# Substitutions in a minibinder against a DsbA family protein

The target was a DsbA family protein from Lactobacillaceae.

Target sequence: MSLDLSDRDTLTFGDVNAPHEVTVITNMACPFCRKWYENNFDKLKSEVQSGNLLAHFKFLDKDKEDLQDGNLAHEYIDYSNPNQAIEFVKAAFDIQPEWHRLPKPDAEAFLNDHFDIQKVNDIDFLASVKANIEAFGVPSVPTIVYDGDAHSDSNFTLPD

Starting binder sequence: SYAEYLAKEFGGNVDALVDFIRDLLGNEKTAEERIKELIEALKKGESPAEAMYEFFEKLAEKYQ

Modelled complex:
């Protein structure tokens, strides 16, 4: 099963002809996902801007109790507006500790008030994204697929 | 594994590990609960590397 990278359920940035390609499979409430993003975002952005890297972001709902607020946050990712969507993701990661463990109604209020955004994805859509990612064989978040090779430990860093 | 990597990175430096846990978890209550668990494991005379490894494995089960 191949990973679905269509613009309908993937945030994509960079030149389709770039020599390298990365898919970041993440959950917005995962602290290890936040640390990976913090450690690698500047490199990713620089490589995308230089034409060296085509980057994809996919958001995986997880059945884990401690990731439910991340699943909630994925309802707000507007795939029709990827530049605004990635700014939301970055800003939410930057303050993840303030919201990622709140009771779900409080996390929802936090996201609505803090980011001036609205839910745009229903649960059936997110379940279909989850099903495709799981059929590809992703065991955990974060998972970084770099040039076709999946890395599911959190210490993988983007090559120079 | 990432747990093995982190355990080796800190090399028994408890203060650095506590700072990392607080930064990783962010929520003071959650971080302090996990730090207490780690300190209790160290008090039992378990090896620091094994205690750190098991600690990070539990975090991976919760969040990954």
């Amino acid at each position: 099963m191949s990973l679905d990278l269509s613009d309908r359920d993937t945030l994509t940035f960079g030149d389709v002809n770039a020599p390298h390609e990365v898919t970041v499979i993440t959950n917005m409430a995962c602290p290890f996902c936040r640390k990976w993003y913090e450690n690698n975002f500047d490199k990713l952005k620089s490589e995308v801007q230089s034409g060296n890297l085509l980057a994809h972001f996919k958001f995986l709902d997880k059945d884990k109790e401690d990731l439910q607020d991340g699943n909630l946050a994925h309802e707000y990712i507007d795939y029709s507006n990827p530049n605004q969507a990635i700014e939301f993701v970055k800003a939410a990661f930057d303050i993840q500790p303030e919201w990622h463990r709140l009771p779900k109604p409080d996390a929802e209020a936090f996201l609505n008030d803090h980011f001036d955004i609205q839910k745009v994805n229903d649960i059936d859509f997110l379940a279909s994204v989850k099903a495709n990612i799981e059929a590809f064989g992703v065991p955990s978040v974060p998972t970084i697929v770099y040039d076709g090779d999946a890395h599911s430990d959190s210490n993988f860093t983007l090559p120079d | 594994s990432y747990a093995e990597y982190l355990a080796k990175e800190f090399g028994g430096n408890v203060d650095a590990l506590v700072d990392f846990i607080r930064d990783l978890l962010g929520n003071e209550k959650t971080a302090e609960e996990r730090i207490k668990e780690l300190i209790e494991a160290l008090k039992k005379g378990e090896s620091p590397a094994e205690a750190m490894y098991e600690f990070f494995e539990k975090l991976a089960e919760k969040y990954q």

All structures and effects on binding described here were computed predictions, and none was measured.

## Candidate 1

The binder received R22->Y, T30->E and K62->R. R22 in helix 2 had no lasting target contact, T30 in helix 3 grazed target R101, and K62 in helix 4 lay against target D66 in a salt bridge.

The candidate ranked higher and became the running best. Binder E30 formed a salt bridge with target R101, R62 kept the bridge to target D66 despite nearing the like charge of R101, and Y22 stayed unengaged. Binder L25 and Y63 also gained packing on target P31 and H100, respectively. The new charge pair plausibly helped, although no substitution was tested alone.

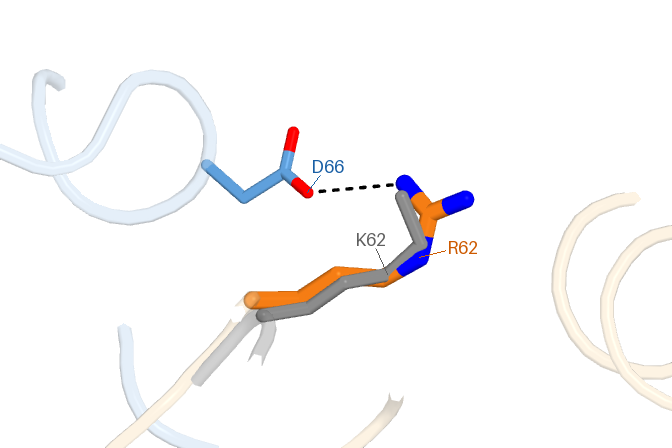
K62->R beside target D66, with the old side chain in gray, the new one in orange and target residues in blue. Here and below, any dashes link polar atoms that lie close in one sampled model; the text counts only contacts that most of the models share.

## Candidate 2

The substitutions were D23->H and Q64->H. Binder D23 in helix 2 had a salt bridge with target K35. The terminal Q64 rested on target F32 and hydrogen-bonded to target K62, V141 and S154.

Predicted affinity was far lower, and the running best stood. No reliable bound arrangement emerged. A histidine ring may have been unable to reproduce glutamine's hydrogen bonds, but the change at position 23 could also have contributed.

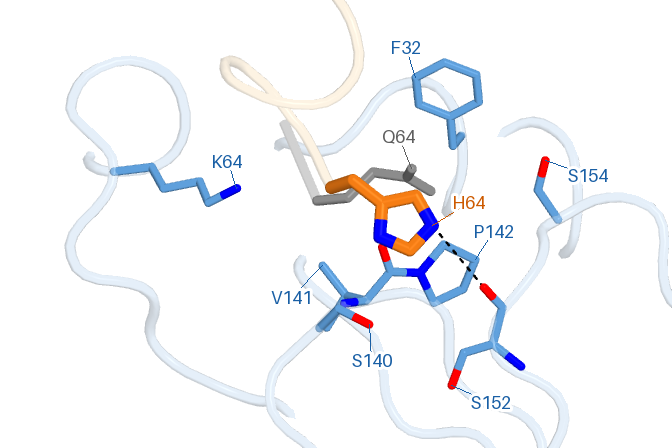
Q64->H among target residues including F32, V141 and S154.

## Candidate 3

D23->E lengthened the binder acid paired with target K35, while R62->Y replaced the arginine paired with target D66.

Computed binding was essentially unchanged, and neither substitution was kept. Binder E23 preserved its salt bridge, whereas Y62 only brushed target K64, D66 and L67. New bridges joined binder R34 to target D66 and binder E33 to target R101. These may have compensated, suggesting that a positive charge at position 62 was replaceable.

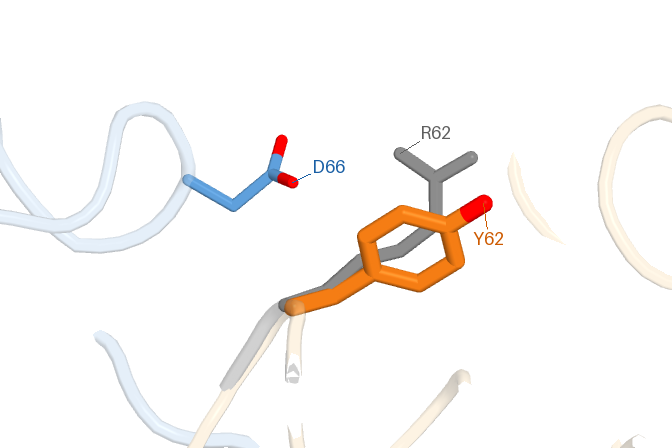
R62->Y beside target D66.

## Candidate 4

This candidate combined D23->N with R62->K, at the binder residues that formed salt bridges with target K35 and D66, respectively.

It ranked lower and was set aside. Binder K62 reproduced the arginine's contacts, while neutral N23 gave up the bridge and made a backbone hydrogen bond to target R34. The lost charge pair was the visible difference, but the return to lysine could equally have carried the cost.

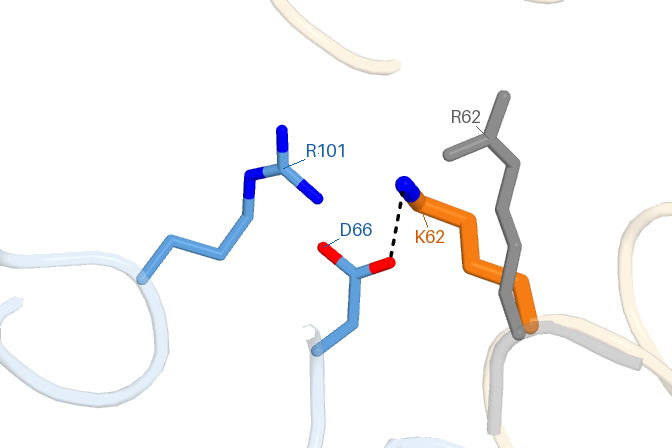
R62->K with target D66 and R101.

## Candidate 5

L24->F and G26->M enlarged two binder residues. L24 in helix 2 nestled against target P31, F32 and K35 and made a backbone hydrogen bond to target R34. G26, in the following loop, skimmed target R34 and P97.

The modelled interface deteriorated, so both were dropped. F24 retained the leucine's partners, and M26 settled against target R34 and P97. However, binder Y2, L25 and A60 lost contacts with target D153, P31 and K64, respectively. The added bulk may have nudged the binder out of position.

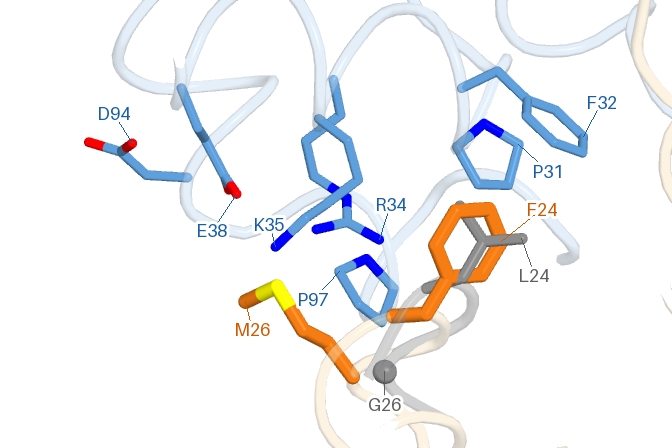
L24->F and G26->M near target P31, F32, R34, K35 and P97.

## Candidate 6

Helix 4 of the binder received A60->E and Y63->M. A60 had a backbone hydrogen bond to target K64. Y63 lay against target P31, F32, D66, H100 and R101, also hydrogen-bonding to R101.

A large predicted loss followed, and the candidate was discarded. Its placement on the target was uncertain. Methionine lacked the broad ring and hydroxyl that probably suited this partly hydrophobic, partly polar patch, though E60 could have shared the blame.

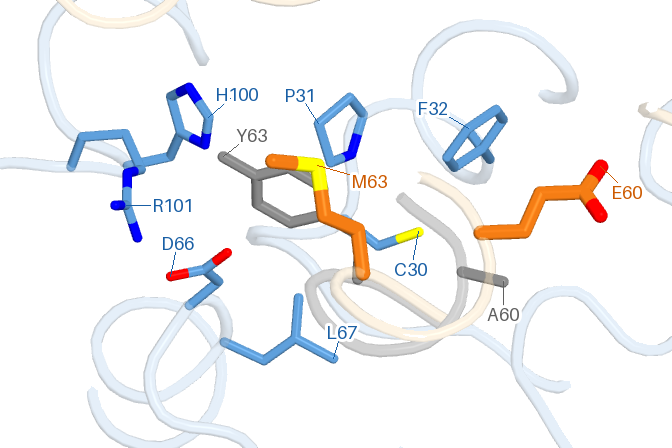
Y63->M and A60->E near target P31, F32, D66, H100 and R101.

## Candidate 7

L59->Q and R62->N placed amides in binder helix 4, where L59 had leaned on target F32 and R62 had paired with target D66.

Computed binding went down sharply, leaving the running best in place. The complex could not be modelled with confidence. Since candidate 3 had tolerated losing the arginine, polar glutamine against a phenyl ring seemed the likelier problem.

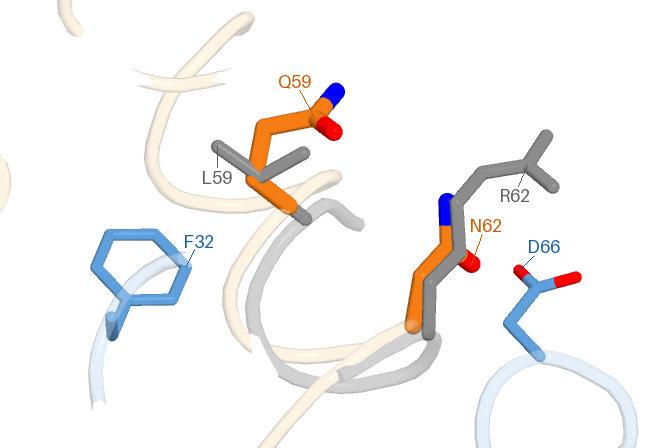
R62->N and L59->Q with target F32 and D66.

## Candidate 8

The substitutions were L6->T and L59->V. Binder L6 in helix 1 had no persistent target contact, and L59 touched target F32.

Predicted affinity was lower, and neither was retained. V59 still reached target F32, and T6 remained unengaged. Binder Q64 gained packing on target V141, but Y2 and A60 lost their contacts with target D153 and K64. Both new residues were smaller and beta-branched, which may have weakened the helices or the packing between them.

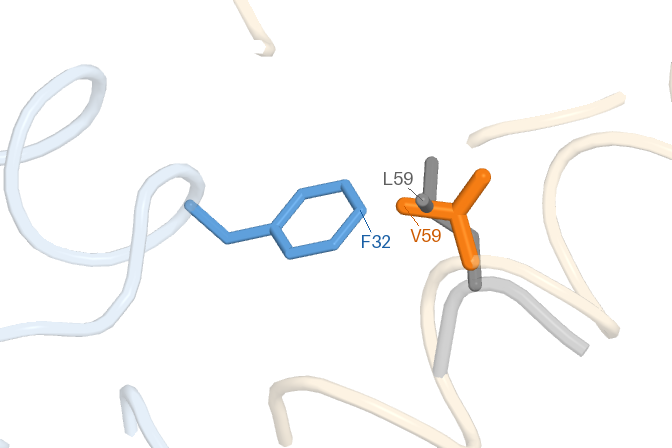
L59->V beside target F32.

## Candidate 9

L6->N, L24->Q and R62->E were made together. Binder L6 had no regular target partner, L24 covered target P31, F32 and K35, and R62 formed a salt bridge with target D66.

This candidate ranked far lower and was abandoned. With no dependable docking, the cause could only be inferred. Q24 offered a polar group to a hydrophobic patch, E62 would have repelled target D66, and N6 may have disturbed the binder's fold.

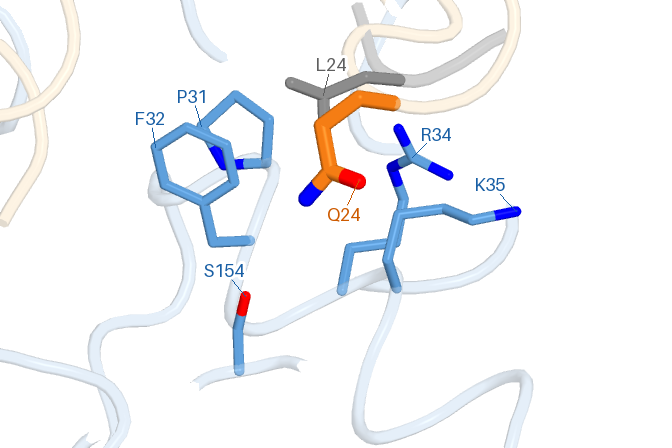
L24->Q near target P31, F32, R34 and K35.

## Candidate 10

K8->E reversed a charge in binder helix 1, and E46->P put proline in a loop. Neither original residue had a sustained target contact.

The result was a predicted gain and a new running best. Neither new residue engaged the target, and binder Y63 lost its packing on target H100, so the contacts did not explain the outcome. Proline may have stiffened the loop.

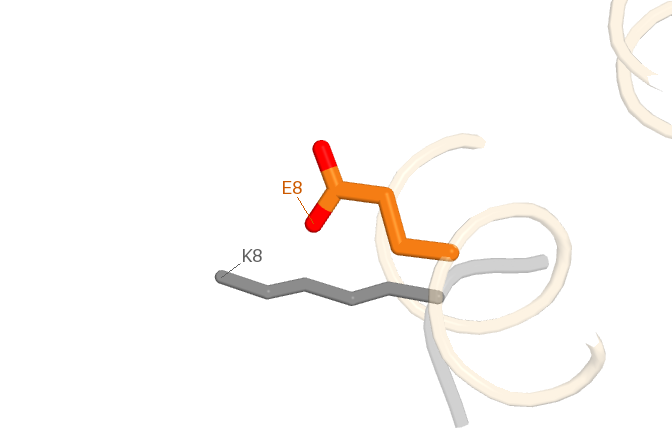
K8->E, with no target residue close enough to be drawn.

## Candidate 11

G11->A and G45->H replaced two loop glycines of the binder, neither in steady contact with the target.

Computed binding went up, and both substitutions were carried forward. No contact changed. Reduced loop flexibility was a possible reason, but the interface itself offered none.

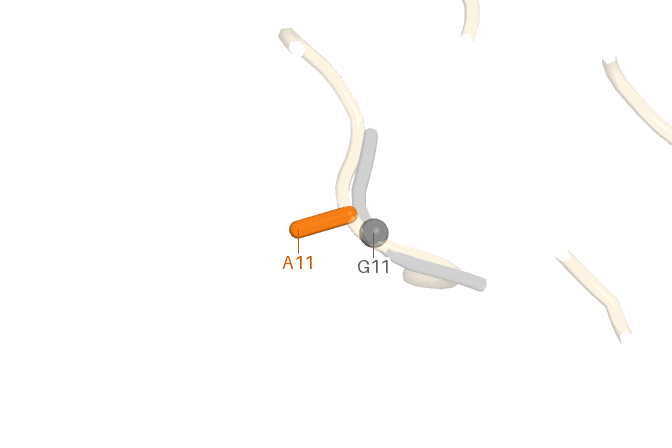
G11->A, with no target residue near enough to be shown.

## Candidate 12

The binder received L25->Q and Q64->Y. L25 in helix 2 sat against target P31. Q64 touched target F32, made backbone hydrogen bonds to target K62 and V141, and bonded to the V141 backbone through its side chain.

The modelled interface deteriorated, and the running best was unchanged. Q25 left target P31 and only grazed target R34 and P97. Y64 kept the packing and backbone bonds but lost the side-chain bond, while binder E30 lost its bridge to target R101. Any of these losses could have mattered, and the missing bond was consistent with the idea from candidate 2 that a ring could not replace the amide.

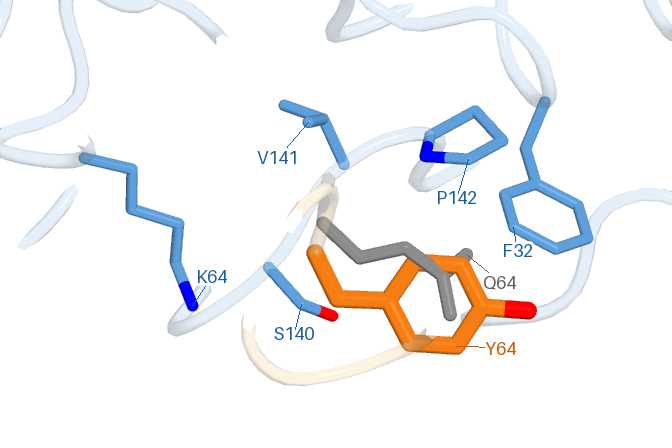
Q64->Y near target F32, S140, V141 and P142.

## Candidate 13

D23->Q neutralized the binder acid paired with target K35. K29->E reversed a charge in helix 3 at a position with no stable target contact.

The candidate ranked higher and took over as the running best. Q23 only skimmed target R34 and K35, and E29 stayed unengaged. Binder E33 gained a salt bridge with target R101, and binder R62 was no longer close to that like charge, although E30 approached target D66. Better charge matching around R101 may have been responsible. The bridge to K35 appeared dispensable, so its loss alone was a doubtful explanation for candidate 4.

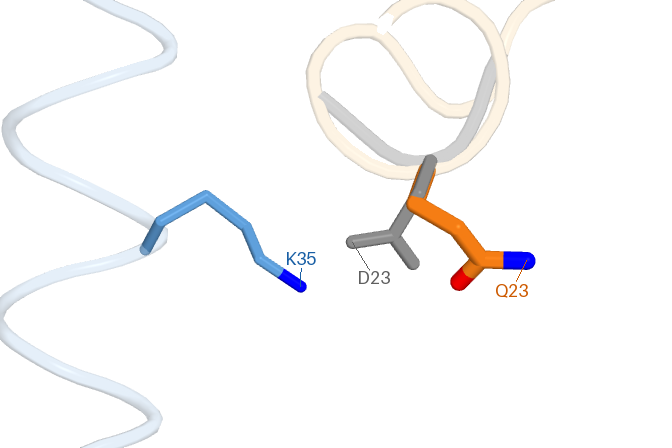
D23->Q beside target K35.

## Candidate 14

E61->D and Y63->R altered binder helix 4. E61 had a backbone hydrogen bond to target K64, and Y63 lay across target P31, F32 and D66.

Predicted affinity was much lower, and the pair was rejected. No trustworthy binding geometry was found. Arginine might have paired with target D66, but probably could not replace the ring against P31 and F32. Aspartate's poorer fit to helices may have added to the loss.

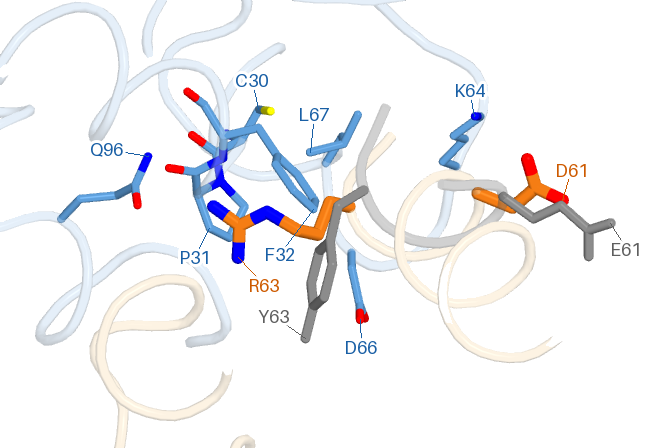
Y63->R and E61->D, laid onto the earlier design's pose, near target P31, F32, K64 and D66.

## Candidate 15

L6->F, L24->I and Y63->L were combined. Binder L6 now grazed target F32. L24 and Y63 both met target P31 and F32, with L24 also bonding through its backbone to target R34 and Y63 reaching target D66.

The modelled interface deteriorated severely, and nothing was kept. The binder's position became uncertain. All three replacements were hydrophobic, which suggested that shape mattered as well, either against the target or within the binder.

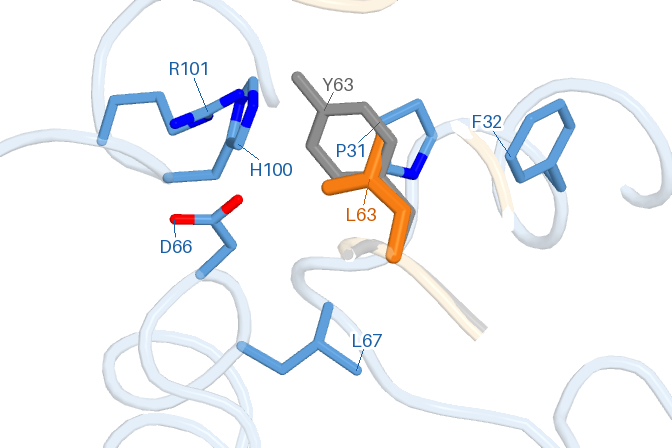
Y63->L near target P31, F32, D66 and L67.

## Candidate 16

L24->A and L25->I changed neighbors in binder helix 2. Both leucines touched target P31, and L24 also packed against target F32 and made a backbone hydrogen bond to target R34.

Computed binding went down steeply, and the running best held. A24 kept only the backbone bond, while I25 stayed on target P31 and added a backbone bond to target R34. Binder F20 gained contact with target F32, but Y2 lost its packing on target F32 and N155. Alanine was probably too small to cover the hydrophobic patch, though its effect was not isolated.

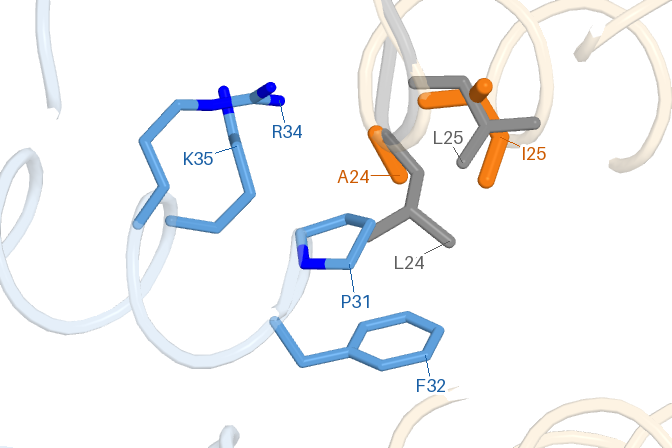
L24->A and L25->I with target P31, F32, R34 and K35.

## The final design

Candidate 13 was the best overall, ranking far higher than the start with a confidently predicted interface. It carried K8->E, G11->A, R22->Y, D23->Q, K29->E, T30->E, G45->H, E46->P and K62->R.

Final binder sequence: SYAEYLAEEFAGNVDALVDFIYQLLGNEEEAEERIKELIEALKKHPSPAEAMYEFFEKLAERYQ

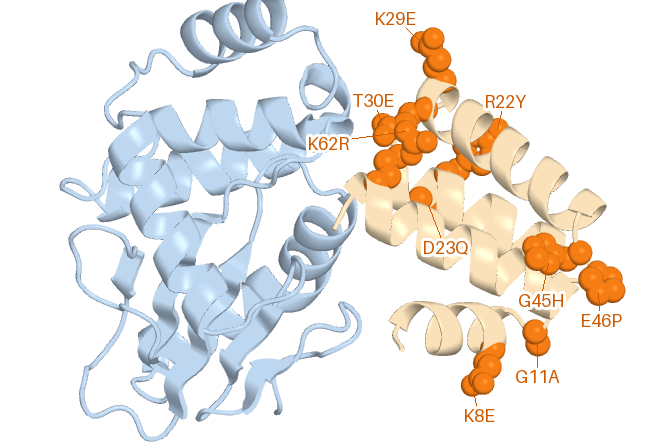
The final complex, with the target in pale blue, the binder in pale orange and side chains differing from the start as orange spheres.

## What this target wants from a binder

The predictions favored close hydrophobic packing around target P31 and F32, supplied by binder leucines at 24, 25 and 59 and tyrosine at 63. They also favored glutamine at 64, whose amide reached the backbone of target V141. Binder Y2 and Y5, never varied, held the target loop from D153 to N155, and the backbone at binder positions 60 and 61 bonded to target K64.

At the edge, the favored designs offered glutamates at binder positions 30 and 33 to target R101, and arginine at 62 to target D66, although tyrosine there was tolerated in one combination. Position 23 did not need a charge. Some predicted gains came from substitutions away from the interface, for reasons that remained unclear.

The predictions argued against polar or reshaped replacements for the interface leucines, against losing the ring at 63, and against a ring at 64. Because every candidate combined substitutions, these preferences were inferred from patterns rather than established one residue at a time.